# Tuning a minibinder against a tetratricopeptide repeat protein

The target is a tetratricopeptide repeat-containing protein from Fodinibius, or possibly one domain of it. The binding site runs across several of its helices and their connecting loops, mixing hydrophobic patches with polar and charged side chains.

Target sequence: MGQKTDQLCERGRSFLEKGNYEQALRLFNQVLNREPNNKEALKNKVLIKISEAPREEAKESLQFALKQLPEDDELHEIAGSFHINNKDVNTGIKHLKRSIQLNGNNELAHYGLGIISANHRSDHARAIEHFSKAIKQNAEFTEAFFNRGCSYLMEDQTDKARQDLITARELGHPDAEDILEKYFAEE

The binder is a 91-residue minibinder that meets this surface mainly through its N-terminal loop and first helix.

Starting sequence: SRSPGGFTPEILNRLFRYAQALVLLKELLKLVEEGKDKEEAERIFDQIVKLAKEVYEDPESFVVDLRRAMKANKDNPKAIEALERLIEEVR

The predicted pose of the binder on its target:
Amino acid sequence: MGQKTDQLCERGRSFLEKGNYEQALRLFNQVLNREPNNKEALKNKVLIKISEAPREEAKESLQFALKQLPEDDELHEIAGSFHINNKDVNTGIKHLKRSIQLNGNNELAHYGLGIISANHRSDHARAIEHFSKAIKQNAEFTEAFFNRGCSYLMEDQTDKARQDLITARELGHPDAEDILEKYFAEE
Amino acid sequence: SRSPGGFTPEILNRLFRYAQALVLLKELLKLVEEGKDKEEAERIFDQIVKLAKEVYEDPESFVVDLRRAMKANKDNPKAIEALERLIEEVR
């Protein structure tokens, strides 16, 4: 059911893998002509526009996707980081909170609220709570471990910070070793 | 595929740089409390100011952290003096 759109999505994914964003967009647009609320096509078009197109084009694509799927937690999570990256922090927070309301297990939305708590509000205790919720949903969330470790340092919880930074290093975080060597001798 | 959480490197590096500045702050306050190695303490002071100016868009966000440190070090006049100098320099 919807075999033509499934085939178009499959071909679009193939072009994405090859980095051919122009052809991927053409195929996802064909999907959207047939099925304007197709989640895969909407999401992939938004992500391509965010990475490859001018900001206003990406914003329009995101607004269109949210109009079609206003209760999609993943689109709200993408909107959250998009607005925060473009210095519209209040709009970004609103979207991240909506994402969590729609899906309490959205680890990327929790991660985003953790970043905002630490980065924009100097509330490291709240950041730790959000990073912990992200880690609970994804036990290999490298960036959440690293950033929780940093927030633990800010809260003077050095044992917990060290544990998180070791985990982040083991998961491949590029900056964890530098902090461990500088501030945590091997004892 | 997407960067972690979809955030730009500028935002991700900012949080790392916040942590670096405050870890250096702990090192500075230890040196000031011990009263040793004034040259190293001044070098670390300068590093903290440089990092704070590079990463905090609003210096008052860093001042919040400095005032928290002042409360934690209220019985150490050398630490308070160093923290007051930092606030003055980053504003």
């Amino acid at each position: 059911m919807g075999q033509k759109t499934d085939q178009l999505c499959e071909r679009g994914r193939s072009f994405l893998e090859k980095g051919n964003y122009e052809q991927a967009l053409r195929l996802f647009n064909q999907v959207l002509n047939r099925e304007p609320n197709n989640k895969e096509a909407l999401k992939n078009k938004v992500l391509i526009k965010i990475s490859e197109a001018p900001r206003e084009e990406a914003k329009e694509s995101l607004q269109f996707a949210l109009k079609q799927l206003p209760e999609d937690d993943e689109l709200h999570e993408i909107a959250g980081s998009f607005h925060i990256n473009n210095k519209d922090v209040n709009t970004g927070i609103k979207h991240l909170k909506r994402s969590i309301q729609l899906n309490g297990n959205n680890e990327l939305a929790h991660y985003g609220l953790g970043i905002i708590s630490a980065n924009h509000r100097s509330d490291h205790a709240r950041a730790i709570e959000h990073f912990s919720k992200a880690i609970k949903q994804n036990a290999e969330f490298t960036e959440a471990f690293f950033n929780r470790g940093c927030s633990y340092l800010m809260e003077d919880q050095t044992d917990k910070a060290r544990q998180d930074l070791i985990t982040a290093r083991e998961l491949g975080h590029p900056d964890a070793e530098d902090i461990l060597e500088k501030y945590f001798a091997e004892e | 595929s997407r960067s972690p959480g979809g955030f730009t490197p500028e935002i991700l590096n900012r949080l790392f740089r916040y942590a670096q500045a405050l870890v250096l702050l702990k090192e500075l306050l230890k040196l000031v409390e011990e009263g040793k190695d004034k040259e190293e303490a001044e070098r670390i002071f300068d590093q903290i100011v440089k990092l704070a100016k590079e990463v905090y868009e609003d210096p008052e966000s860093f001042v919040v952290d400095l005032r928290r440190a002042m409360k934690a070090n209220k019985d150490n006049p050398k630490a308070i003096e160093a923290l007051e100098r930092l606030i003055e320099e980053v504003r």

Every complex here is a computed model, and every binding outcome is a prediction rather than a measurement. Each variant is built from and compared with the parent sequence, meaning the best design so far.

## Ile11Phe

In the Ile11Phe variant, predicted recognition of the target is poorer than in the parent sequence. Ile11, in the binder's first helix, rests against the target's Ile84 and Asn85. With phenylalanine, the model finds no reliable placement for the binder, perhaps because the ring is too bulky for this spot. Ile11 stays.

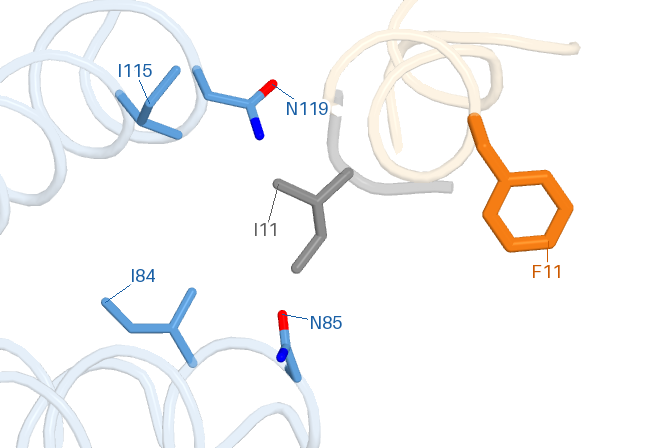
Ile11Phe overlaid on the parent's pose, with the old side chain in gray, the new one in orange, and target residues Ile84, Asn85, Ile115 and Asn119 in blue. These views use one predicted model apiece and draw its polar contacts as dashes; only those that persist from model to model count as bonds in the text.

## Phe16Tyr

With Phe16Tyr, the binder is predicted to bind the target more avidly. Phe16, on the first helix, lies against the target's Phe146, Asp175 and Ile179. Tyrosine keeps those contacts and adds a hydrogen bond to target Asp178, so its hydroxyl seems to suit the acidic edge of this patch. Elsewhere, binder Arg2 gains a hydrogen bond to target Ser81. Tyr16 joins the parent sequence.

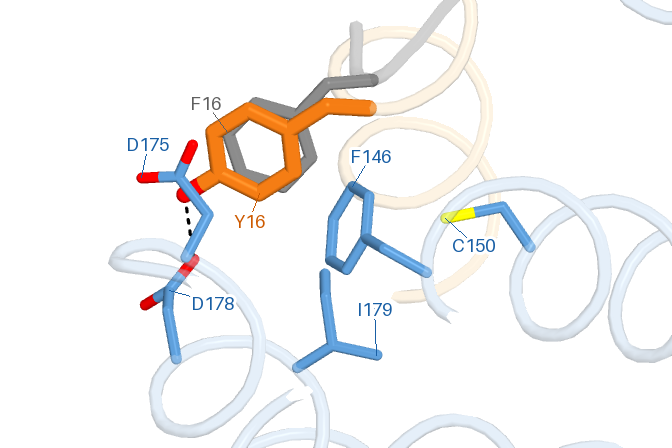
Phe16Tyr beside target Phe146, Asp175, Asp178 and Ile179.

## Ala72Arg

The Ala72Arg variant's modelled grip on the target is tighter than before. Ala72, on the binder's third helix, has no consistent contact with the target. The long, positively charged arginine reaches Asp156 in a target loop and forms a salt bridge, the likely source of the gain. Arg72 is carried forward.

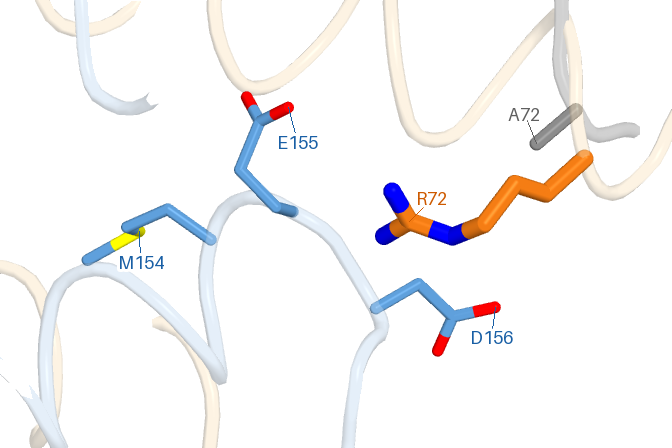
Ala72Arg near target Met154, Glu155 and Asp156.

## Arg14Asn

With Arg14Asn in place, predicted binding falls. Arg14, on the first helix, leans on target Asn119, whereas the shorter asparagine only grazes it in this variant. That reduced contact may account for the loss. The parent sequence is unchanged.

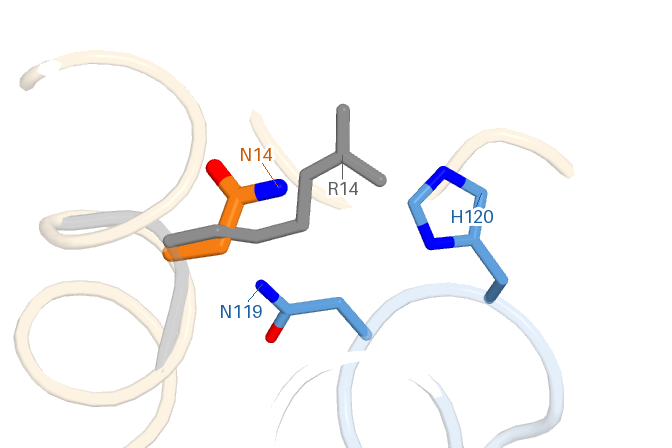
Arg14Asn beside target Asn119 and His120.

## Lys26Val

Checked in silico, Lys26Val looks like a major downgrade. Lys26, on the first helix, lies along target Tyr183, hydrogen-bonds to its backbone and forms a salt bridge with target Glu187. Valine still touches the tyrosine but can make neither polar interaction.

The binder also shifts: its Ile11 loses contact with target Ile84 and Asn119, and its Arg14 comes away from that same asparagine. Lysine may therefore help hold the whole helix in position, and it stays.

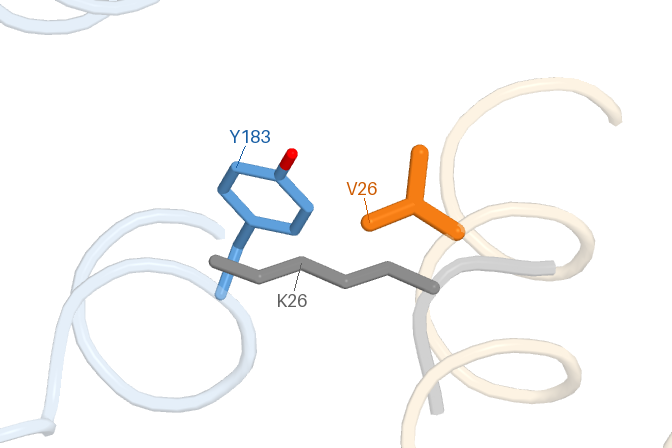
Lys26Val at target Tyr183, with the parent overlaid on the variant's pose.

## Phe7His, Ile11Gln and Arg72Lys

Together, Phe7His, Ile11Gln and Arg72Lys leave a much weaker predicted binder. In the parent, loop residue Phe7 sits against the target's Ser81, Ile84 and Gly112, Ile11 also covers target Ile84, and Arg72 pairs with target Asp156.

The variant has no dependable bound model. Lysine preserves the charge, so making two hydrophobic residues polar is the likelier cause, though the effects cannot be separated. None of the three is kept.

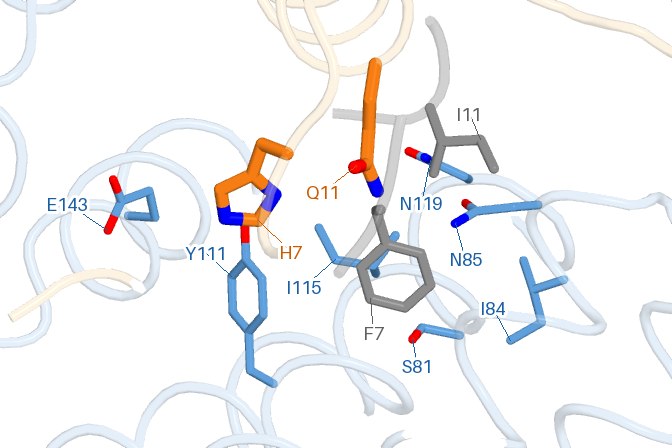
Phe7His and Ile11Gln overlaid on the parent's pose, near target Ser81, Ile84, Asn85 and Asn119.

## Arg14Pro, Leu22Glu and Lys30Arg

In the variant combining Arg14Pro, Leu22Glu and Lys30Arg, computed recognition of the target is far poorer. Along the parent's first helix, Arg14 touches target Asn119, Leu22 covers target Leu153 and Met154, and Lys30 forms a salt bridge with target Glu186.

No convincing complex emerges for the variant. Proline could disrupt the helix, and glutamate would bring a charge onto a hydrophobic patch, but neither is tested alone. All three substitutions are dropped.

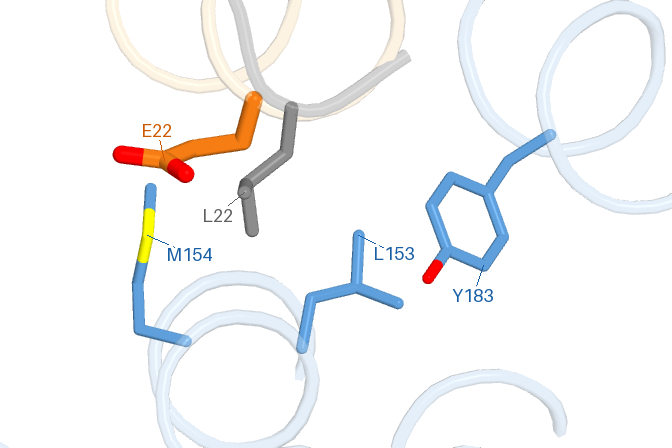
Leu22Glu overlaid on the parent's pose, by target Leu153, Met154 and Tyr183.

## Val23Trp

With Val23Trp, the binder is expected to bind far less avidly. Val23, on the first helix, fits against the target's Lys182 and Tyr183. Tryptophan touches target Leu153, Tyr183 and Phe184, but binder Lys26 loses its hold on Tyr183 and binder Ile11 leaves target Ile84. The large ring appears to make its own contacts at the expense of more useful ones. Val23 stays.

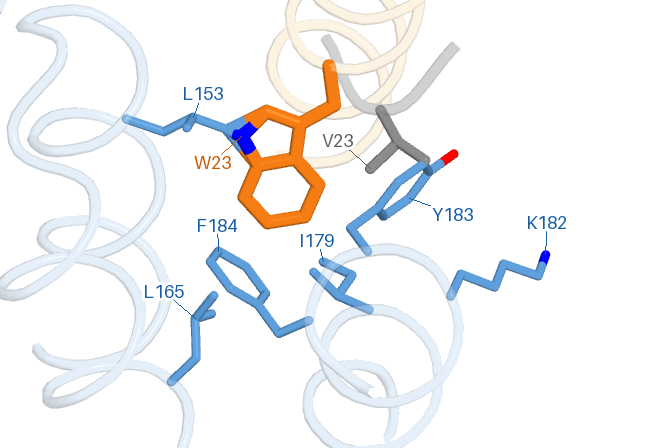
Val23Trp among target Leu153, Lys182, Tyr183 and Phe184.

## Phe7Thr

The Phe7Thr variant's predicted grip is much looser than before. The parent's ring lies across the target's Ser81, Ile84 and Gly112, where glycine's lack of a side chain plausibly leaves room for it. Threonine is probably too small and polar to fill that space, and the binder can no longer be placed with confidence. Phe7 is retained.

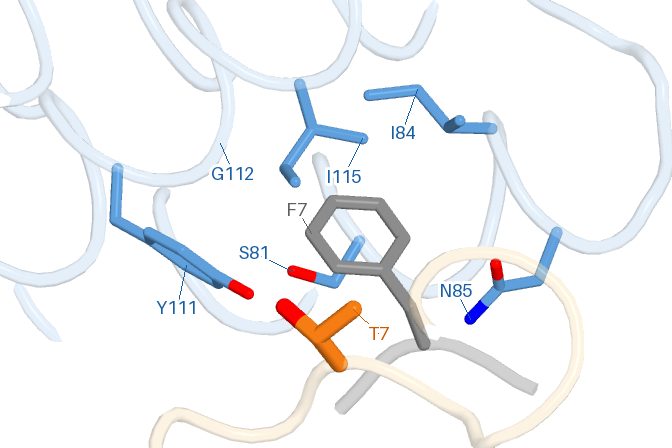
Phe7Thr with target Ser81, Ile84, Gly112 and Ile115.

## Arg2Lys, Phe7Met and Lys26Glu

With Arg2Lys, Phe7Met and Lys26Glu in place, computed binding falls sharply. Arg2, in the binder's loop, normally touches target Leu47, forms a salt bridge with target Glu77 and hydrogen-bonds to target Ser81.

The new complex is too uncertain to show contacts. Methionine lacks the flat ring of Phe7, and glutamate at position 26 could repel the lysine's former partner, target Glu187. Any of the three may contribute, and none is carried forward.

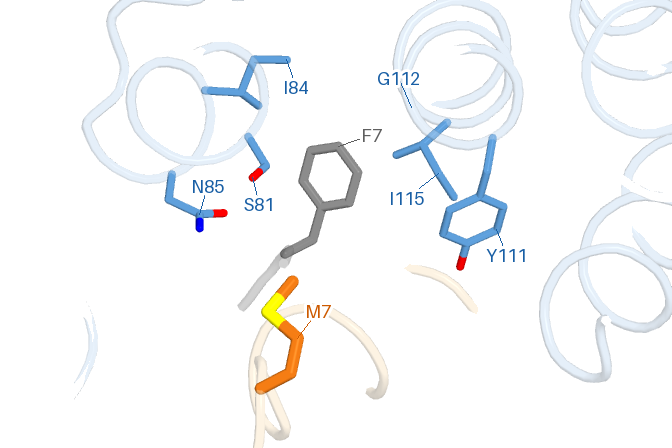
Phe7Met overlaid on the parent's pose, near target Ser81, Ile84 and Gly112.

## Gly6Gln, Ile11Asn and Leu15Ile

In silico, the combination of Gly6Gln, Ile11Asn and Leu15Ile looks like a large downgrade. The parent's Gly6 makes a backbone hydrogen bond to target Asn85, Ile11 covers target Ile84, and Leu15 nestles among target Ala118, Phe131, Asn147 and Cys150.

The variant yields no trustworthy binding geometry. A less flexible loop, a polar residue at position 11 and different branching at position 15 are all possible causes. The parent sequence stands.

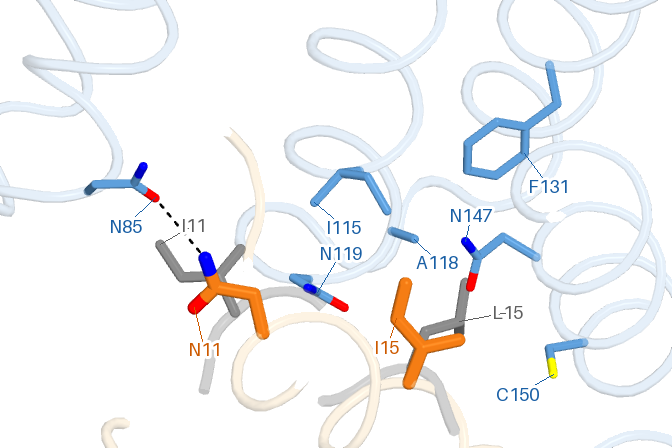
Leu15Ile and Ile11Asn with target Asn85, Ala118, Phe131, Asn147 and Cys150.

## Leu12Glu

Leu12Glu leaves the design a stronger predicted binder. Leu12, early in the first helix, rests on target Tyr111. Glutamate keeps that contact and adds a hydrogen bond to the tyrosine, which leucine cannot offer.

New contacts also appear between binder Pro4, Phe7 and Ala19 and target Phe141, Ile115 and Ile179, respectively, suggesting a closer overall fit. Glu12 enters the parent sequence.

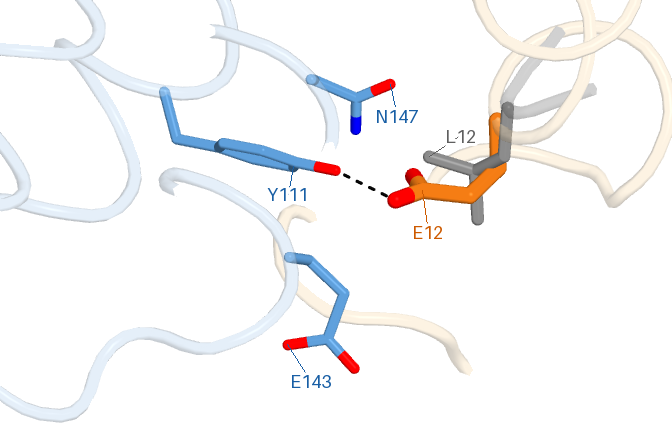
Leu12Glu beside target Tyr111, Glu143 and Asn147.

## Asp65Ile

In the Asp65Ile variant, modelled recognition of the target improves. Asp65, on the third helix, only brushes target Met154, whereas isoleucine settles against it. A hydrophobic partner for the methionine apparently outweighs the loss of a salt bridge between binder Arg68 and target Glu155. Ile65 is kept.

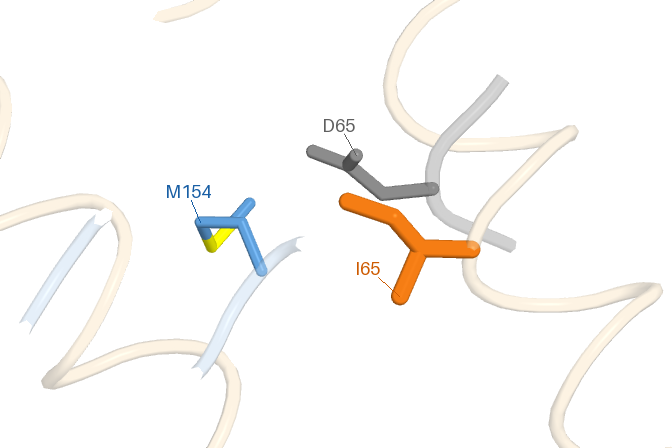
Asp65Ile next to target Met154.

## Thr8Ser

With Thr8Ser, the binder is predicted to bind about as well as before. Either residue at this loop position makes a backbone hydrogen bond to target Asn85. Serine gives up threonine's packing against that asparagine, and binder Phe7 loses touch with target Ile115, at little apparent cost. With no clear gain, Thr8 stays.

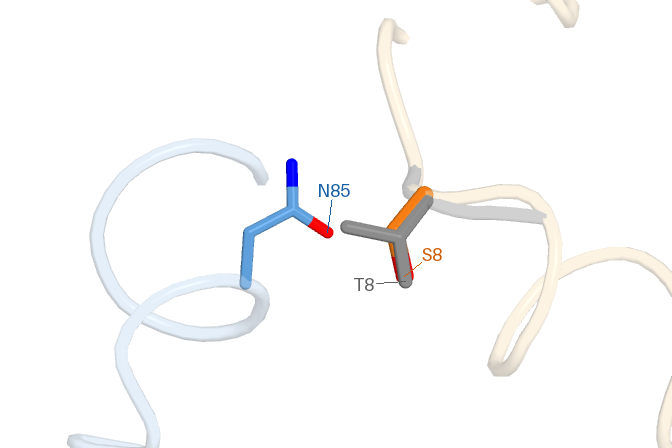
Thr8Ser next to target Asn85.

## Arg14Asn, Tyr18Arg and Ser61Gly

With Arg14Asn, Tyr18Arg and Ser61Gly, the computed grip on the target is tighter. Tyr18, on the first helix, lies against target His124 and Met154. Arginine keeps the methionine contact, rests on target Asn119, and hydrogen-bonds to target Ser122 and the backbones of target Ala118 and Asn119.

On the third helix, Gly61 gives up serine's hydrogen bond to target Ser122 and hardly reaches it. Binder Asn14 maintains contact with target Asn119 this time. Elsewhere, binder Glu57 gains a hydrogen bond to target His120, and binder Tyr16 now packs against target Asp178.

The network around Arg18 is a plausible explanation, but no variant isolates it. Arg14Asn, unfavorable alone, may be helpful here or merely outweighed. All three are carried forward.

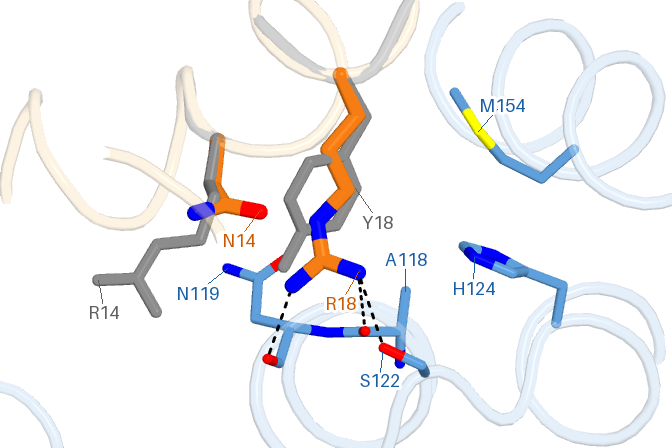
Tyr18Arg and Arg14Asn with target Ala118, Asn119, Ser122, His124 and Met154.

## The resulting design

The best design carries Leu12Glu, Arg14Asn, Phe16Tyr, Tyr18Arg, Ser61Gly, Asp65Ile and Ala72Arg. It is predicted to bind far better than the starting sequence, and its interface is modelled with confidence.

Final sequence: SRSPGGFTPEIENNLYRRAQALVLLKELLKLVEEGKDKEEAERIFDQIVKLAKEVYEDPEGFVVILRRAMKRNKDNPKAIEALERLIEEVR

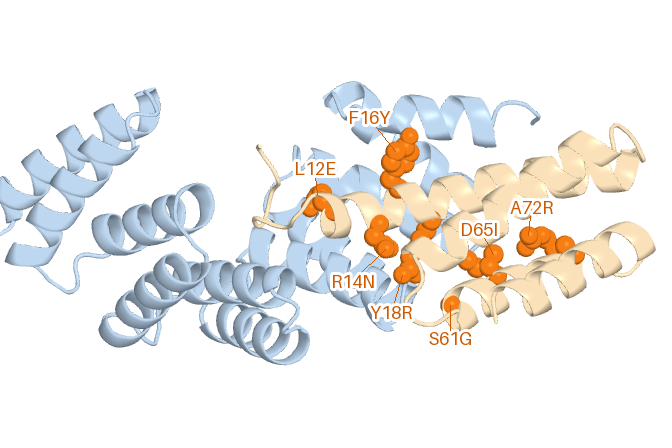
The whole final complex, with the target in pale blue, the binder in pale orange, and side chains that differ from the start as orange spheres.

## What this target wants from a binder

The predictions favor a well-fitted hydrophobic strip along the binder's loop and first helix. It has phenylalanine at position 7 and isoleucine at 11 over target Ile84, and a compact valine at 23. Leucines at 15 and 22 complete it, though both are varied only in combination.

Around this strip, the models favor side chains that reach specific polar partners: glutamate at 12 for target Tyr111, tyrosine at 16 for target Asp178, and lysine at 26 for the backbone of target Tyr183. Arginine at 18, alongside Asn14 and Gly61, suits the target's stretch from Ala118 to Ser122. The third helix contributes through a hydrophobic residue at 65 for target Met154 and a long, positive one at 72 for target Asp156.

The predictions argue against large rings at 11 or 23, a small polar residue at 7, and the loss of lysine at 26. Combined substitutions also suggest avoiding polar residues at 11, proline within the first helix and a negative charge at 22.